# Mutating a minibinder against an ankyrin repeat protein

The starting design is a helical minibinder of 68 residues, modelled against an ankyrin repeat protein from Pseudomonadota. Every structure and binding outcome below is a prediction drawn from a computed interface, and none is a measurement.

Target sequence: MRTDLCLALMTDTDPDWYELRNALYAGDYDRSAALVASRPELIHLMNGIGETVLHFLAVENDQAAVAWLHSRGADVNTKNSFKEPVVFEVAALGYKELFLWLVTAGADPFTEGSDGQGIVDHLLEYDKDEMVDWVRSQVNGL

Starting binder sequence: MIEKLEEIKENLKNMTHQERIDAGVELLEILIENPDDEEIREAAKEVIEEAMKYVAPGWVRELLKYLR

Structure prediction before any mutation:
Amino acid sequence: MRTDLCLALMTDTDPDWYELRNALYAGDYDRSAALVASRPELIHLMNGIGETVLHFLAVENDQAAVAWLHSRGADVNTKNSFKEPVVFEVAALGYKELFLWLVTAGADPFTEGSDGQGIVDHLLEYDKDEMVDWVRSQVNGL
Amino acid sequence: MIEKLEEIKENLKNMTHQERIDAGVELLEILIENPDDEEIREAAKEVIEEAMKYVAPGWVRELLKYLR
């Protein structure tokens, strides 16, 4: 069976997706605002693995850029092409401050990822036992 | 090809997210071009084990499916 990875890696990414990411990398919020104003749907475009710019920069632990994008309507509950929510990846990467910010901004820590797995099962699959204990300490019911 | 896989493995910690995406594409291309090479497949598993620290789980899981 052909994997979703092969299909995702064959998909071209819109050049404006890279332009927005690069502007936010540089902290150039004037340019970022101009890009979004000229093309509002840009904040919803995905790269070849199904990441919006917000999702991509969350994996980079760039909380300022993530917050900026969210203030312009970017969705904190997106899932990549592998059905992995932003908040699962941030937890697995150990970005505690960004995780808490995301939950406060509306990211659902009880959402389901690949194969219906919750965040705890996701973390256990990647041997992130310390993060399992931590997320349970922060979010009742995990 | 083995040397390239070892290079990817050694550099994963210091890669940006985009570089890790690009490395995953390169790993997949190597596996597709060498489907029956057990030495390459074993080296790729070592890269994937290291990548589990830095790359989204679905990305890693899909590569593992290809190696079986």

The binder's second helix lies along the target, with H17 hydrogen-bonded to target E51 and E60, Q18 to target R21, and I21, V25 and L28 against mostly nonpolar surface. A short loop leads into the fourth helix, where W59 rests on target I49 and F82, and R61 pairs with target E125. Each mutant is made from, and compared with, the best design so far, called the template. Mutated positions always belong to the binder.

## V25->K + G58->H + R61->D

V25 packs on target L9, the G58 backbone hydrogen-bonds to target E84, and R61 engages target S114 and E125. It would seem that these mutations leave predicted affinity far lower. No reliable pose emerges. An aspartate facing glutamates is one plausible cause, but the three changes cannot be separated.

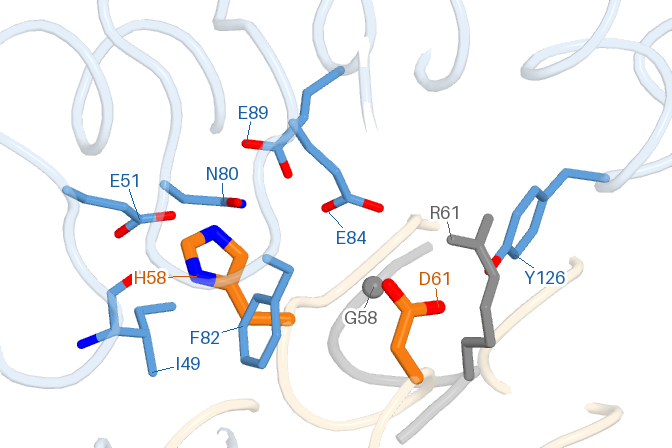
G58->H and R61->D overlaid on the template's pose near target F82, E84 and Y126, with old side chains gray, new ones orange and target residues blue. Throughout, dashed lines are the polar contacts of just the one model drawn; the discussion ignores those that don't recur across predictions.

## A56->G

A56, in the loop, only grazes target E89. Computationally, the mutant binds comparably to the template, which is retained. Glycine brushes target E84 instead, and the methyl group appears to matter little here.

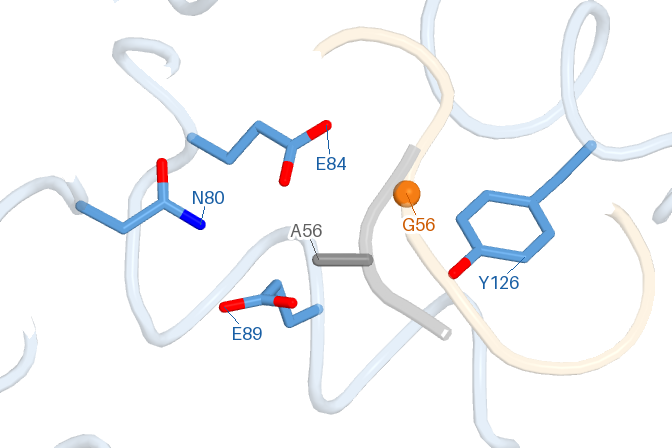
A56->G beside target E84 and E89.

## H17->I + P57->F + R61->Y

H17 both hydrogen-bonds and packs around target E51, F56, V59 and E60. P57 skims target E84 and Y126, and R61 pairs with target E125. As for this combination, the binder ends up binding far worse in the model, without a dependable pose. Losing two polar anchors together may be responsible.

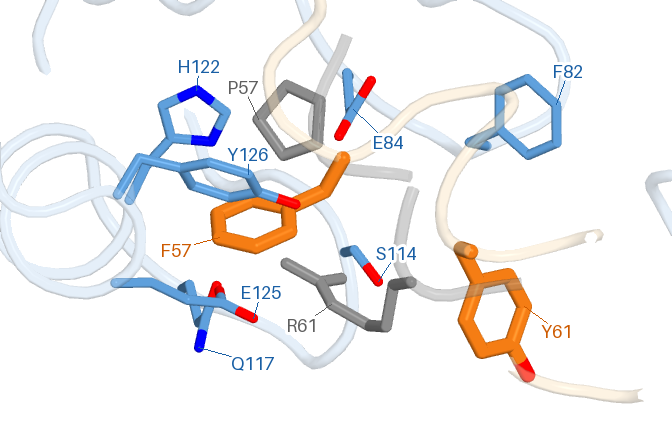
R61->Y and P57->F overlaid on the template's pose near target E84, E125 and Y126.

## I21->L

I21 sits against target I49 and F56. After the mutation, the binder is predicted to hold the target more loosely than the template does. Leucine keeps target I49 but loses F56. Since the two side chains are isomers, shape is the likely explanation.

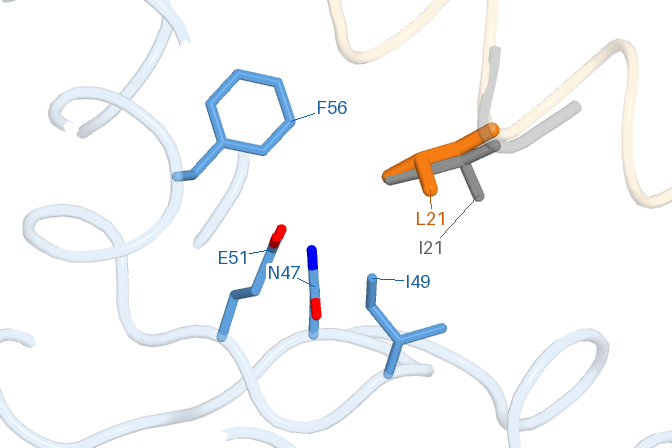
I21->L with target I49 and F56.

## A56->D

The loop alanine, lightly touching target E89, becomes aspartate. What follows for predicted binding is severe impairment, and the model cannot place the binder with confidence. The new carboxylate is probably repelled by target E84 and E89.

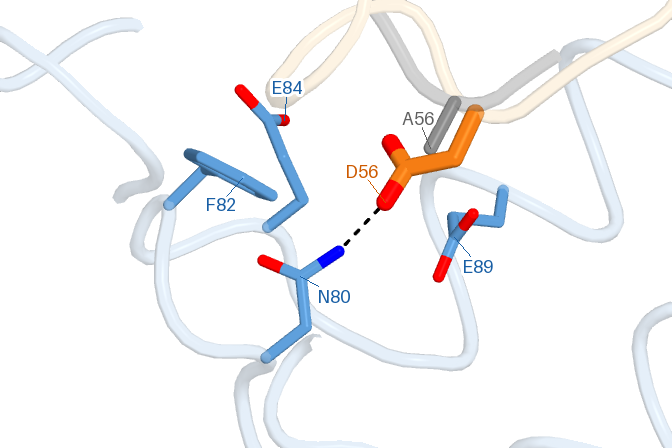
A56->D near target E84 and E89.

## P57->G

P57 makes only glancing contact with target E84 and Y126. The computed verdict on glycine is that it stabilizes binding, and this mutant becomes the template. The G57 backbone hydrogen-bonds to target Y126, A56 gains target L93 and H122, and L28 reaches target L9. Removing proline's ring frees a backbone NH and probably lets the loop settle closer.

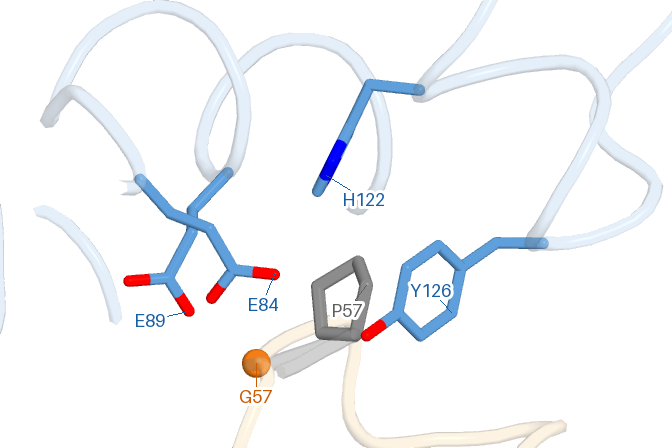
P57->G with target H122 and Y126.

## Q18->V + Y54->M + G58->M

Q18 hydrogen-bonds to target R21 and packs on target F56, Y54 grazes target L93, and the G58 backbone bonds to target E84. Predicted affinity appears far lower with these mutations, and no credible pose is found. Valine cannot reproduce glutamine's hydrogen bond, and methionine may crowd the loop, but neither effect is isolated.

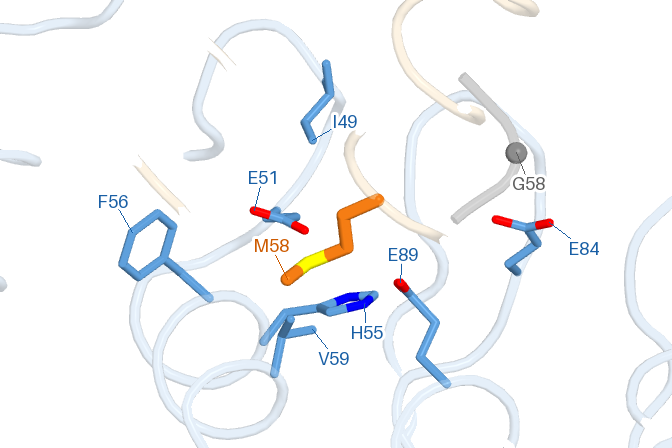
G58->M overlaid on the template's pose near target E84 and E89.

## G58->L

Here G58, with its backbone bond to target E84, changes alone. Computationally, the mutant compares very unfavorably with the template. Leucine packs on target Y126 and V55 gains contacts nearby, but V25 and L28 lose their packing on target L9, and L28 also leaves M10. A side chain here seems to shift the binder at the second helix's expense.

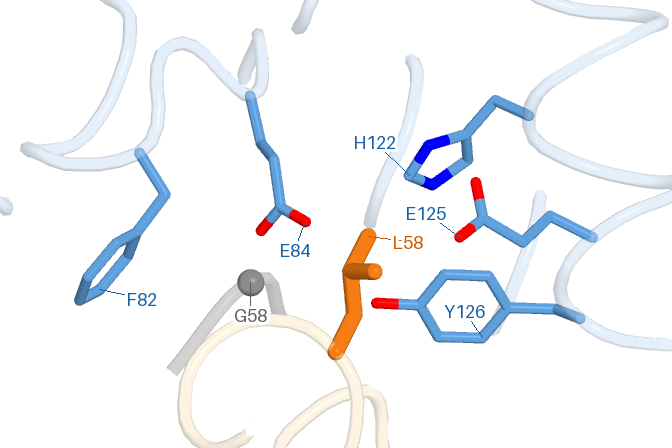
G58->L with target E84 and Y126.

## I32->V + Y54->F + A56->I

I32 skims target C6 and M10, Y54 skims target L93, and A56 contacts target L93, H122 and Y126. With these mutations, the modelled binder ends up binding worse. I56 adds packing on target A92 but lacks the backbone bond to target H122, F54 makes no lasting contact, and V32 just reaches target M1. The loop may have little room for bulk, though any of the three could be responsible.

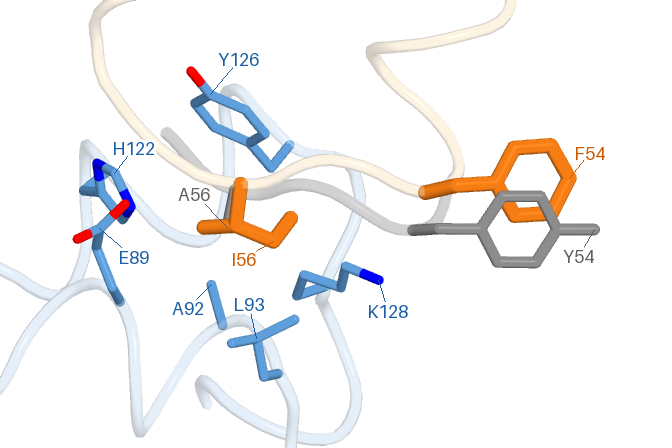
A56->I and Y54->F near target A92, L93 and Y126.

## R61->K

In the template, R61 forms salt bridges with target E84 and E125 and hydrogen-bonds to target Y126. After the change to lysine, the binder is expected to hold on more tightly, and the mutation is carried forward. K61 keeps both bridges, bonds to target S114 and packs on target Y126. The loop rearranges, with G57 trading target Y126 for N80 and E89, and A56 releasing target L93 and H122. The slimmer cation may fit this acidic site better.

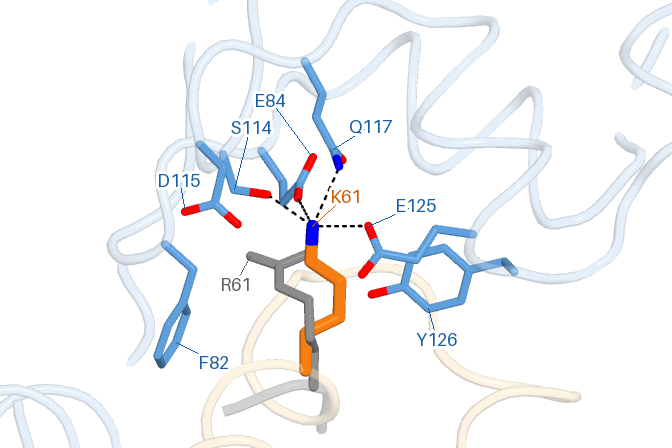
R61->K among target E84, S114, E125 and Y126.

## M52->K

M52, on the third helix, packs on target Y126. Replacing it with lysine has no net effect on predicted binding, so the template stands. K52 keeps that packing, bridges to target D127 and bonds to the backbone of target E125. These gains may be offset as binder E49 nears the like-charged D127 and K61 loses its bridge to target E125.

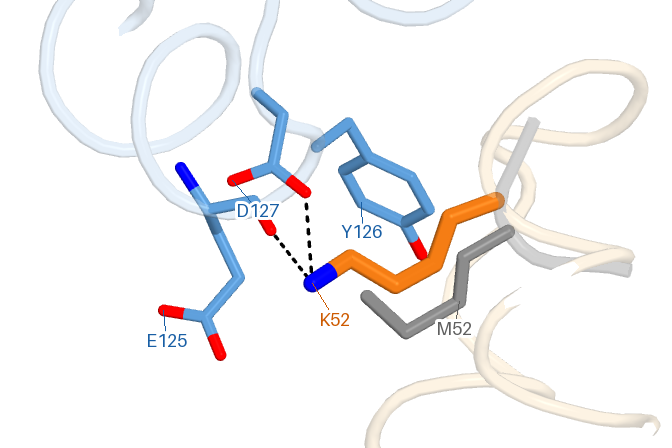
M52->K with target E125, Y126 and D127.

## I21->F

Phenylalanine replaces the isoleucine lying on target I49 and F56. The modelled verdict is strongly destabilizing for binding. F21 touches target I49 and L9 but, like leucine, misses F56, while distant K61 loses target E84 and S114. A poorly fitting ring may displace the whole binder.

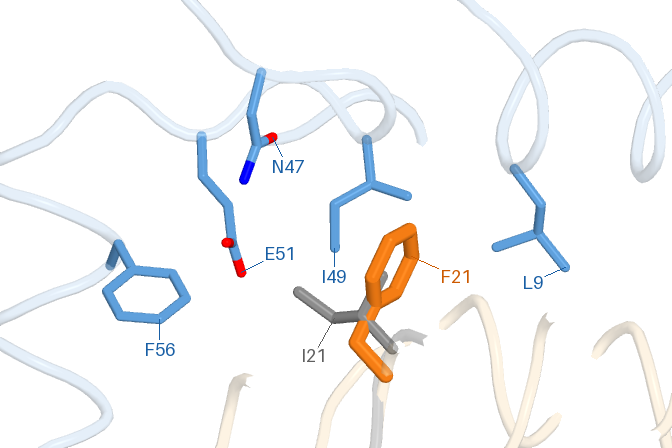
I21->F with target L9, I49 and F56.

## G58->R

The G58 backbone now hydrogen-bonds to target Y126. It would seem that arginine leaves predicted affinity lower. R58 packs on target F82, bonds to Q117 and bridges to E125, yet binder M52 and A56 both lose target Y126. As with leucine, accommodating a side chain appears to cost more elsewhere than it gains locally.

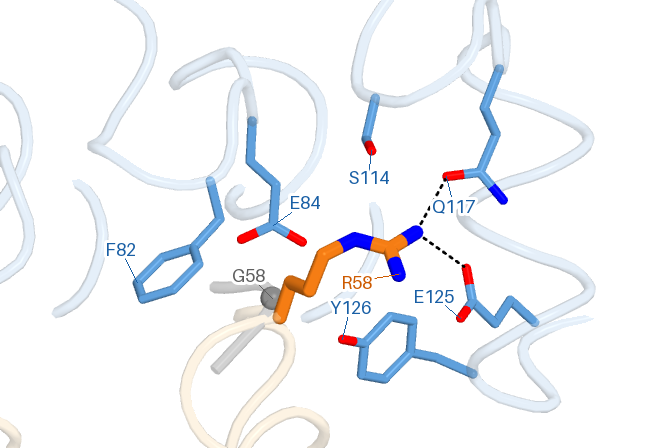
G58->R among target F82, E84, Q117 and E125.

## I32->T

I32 lies at the fringe of the interface, near target C6 and M10. In the calculation, the threonine mutant binds comparably to the template and is not adopted. T32 still grazes target C6, and so peripheral a position probably contributes little.

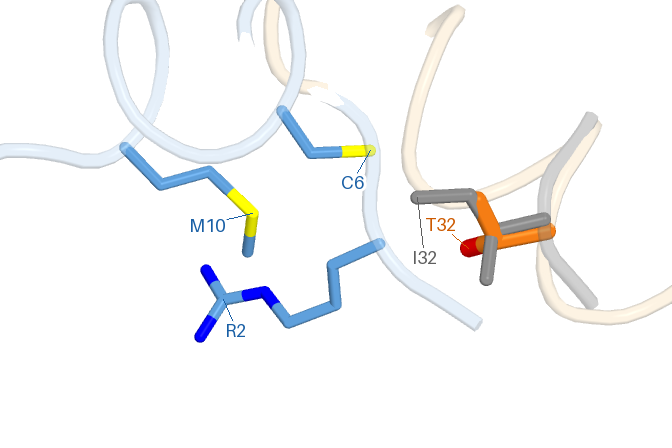
I32->T near target C6 and M10.

## M52->F

The methionine resting on target Y126 becomes aromatic. The binder ends up with about the same predicted binding, and methionine stays. F52 packs on the same tyrosine, suggesting that various long or large side chains serve equally well.

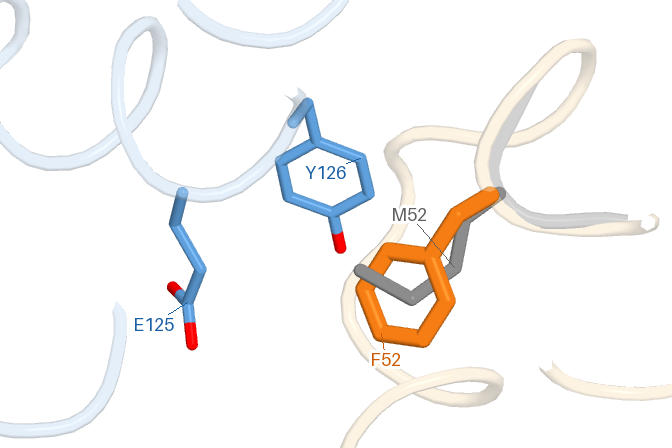
M52->F beside target Y126.

## V55->I + V60->A + K61->R

V55 brushes target L93 and Y126, V60 packs on target Y126, and K61 bridges target E84 and E125. After these mutations, the computed hold on the target is looser than the template's. I55 hardly reaches Y126, A60 loses it, and R61 bridges only to E125. This agrees with the earlier preference for lysine, although the lost valine packing could also contribute.

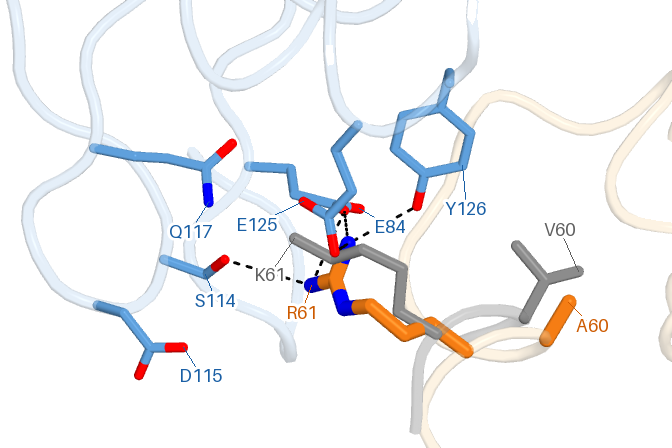
K61->R and V60->A near target E84, E125 and Y126.

## V25->A + E29->K + E62->A

V25 packs on target L9 and M10, E29 grazes target M10, and E62 lies on target F82. What follows for predicted binding is enhancement, and all three mutations enter the template. A25 retains target L9, K29 packs on M10, and A62 contacts L5 and F82, while binder L63 gains target L9. Smaller side chains and less acidity may let the helices approach this nonpolar patch, but no single mutation can be credited.

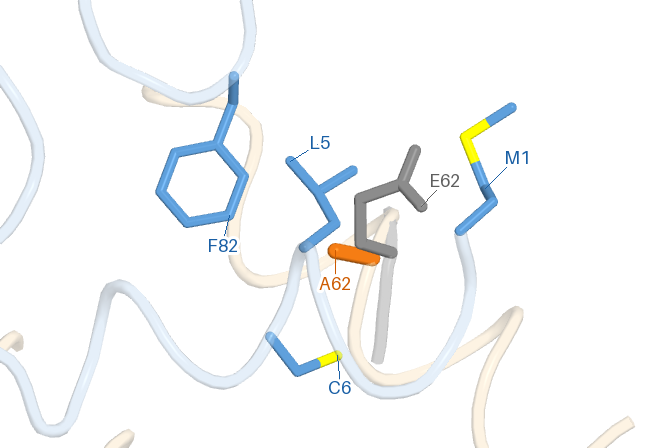
E62->A with target L5 and F82.

## T16->N + A25->S + A56->G

T16 skims target E60, A25 packs on target L9, and A56 on target Y126. The predicted verdict is destabilizing, and the template is kept. N16 remains peripheral, S25 only brushes target L9, and G56 swaps its packing for a backbone bond to target H122, while G57 loses target N80 and E89. A hydroxyl facing leucine is a reasonable suspect, but A56->G was neutral only in an earlier loop and may also contribute.

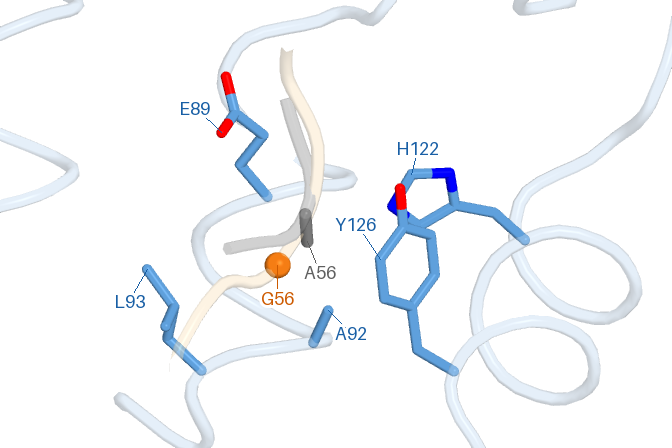
A56->G near target H122 and Y126.

## The resulting design

The best design carries V25->A + E29->K + P57->G + R61->K + E62->A. Its interface is modelled with confidence, and it is predicted to bind far better than the starting design.

Final binder sequence: MIEKLEEIKENLKNMTHQERIDAGAELLKILIENPDDEEIREAAKEVIEEAMKYVAGGWVKALLKYLR

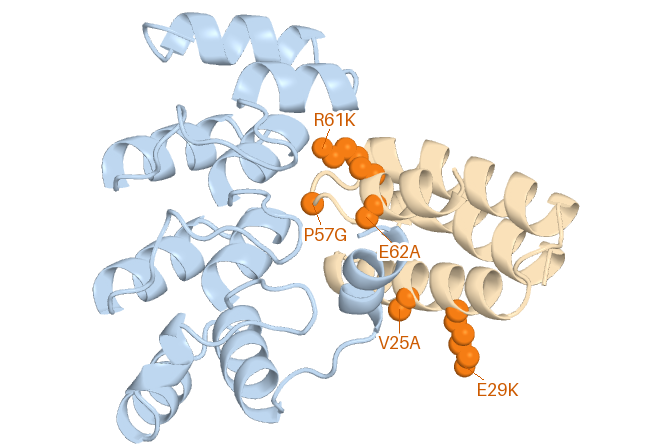
The whole final complex, with the target pale blue, the binder pale orange and side chains that differ from the start as orange spheres.

## What the target asks of a binder

Along the binder's second helix, the predictions favor isoleucine at 21, against target I49, over leucine or phenylalanine. H17 and Q18 supply hydrogen bonds to target E51, E60 and R21, though neither was tested alone. The target's nonpolar patch of L5, C6, L9, M10 and F82 is covered by binder L28, W59, L63 and the stem of K29, with alanines at 25 and 62 favored as part of a group.

At the acidic site around target E84, E89 and E125, the predictions favor a compact loop with glycines at 57 and 58, followed by lysine at 61. Binder M52, A56 and V60 pack on target Y126, and positions 32 and 52 tolerate the single substitutions tried. The models argue against an acidic residue at 56, bulky side chains at 58, and local contacts gained by pulling the rest of the interface apart.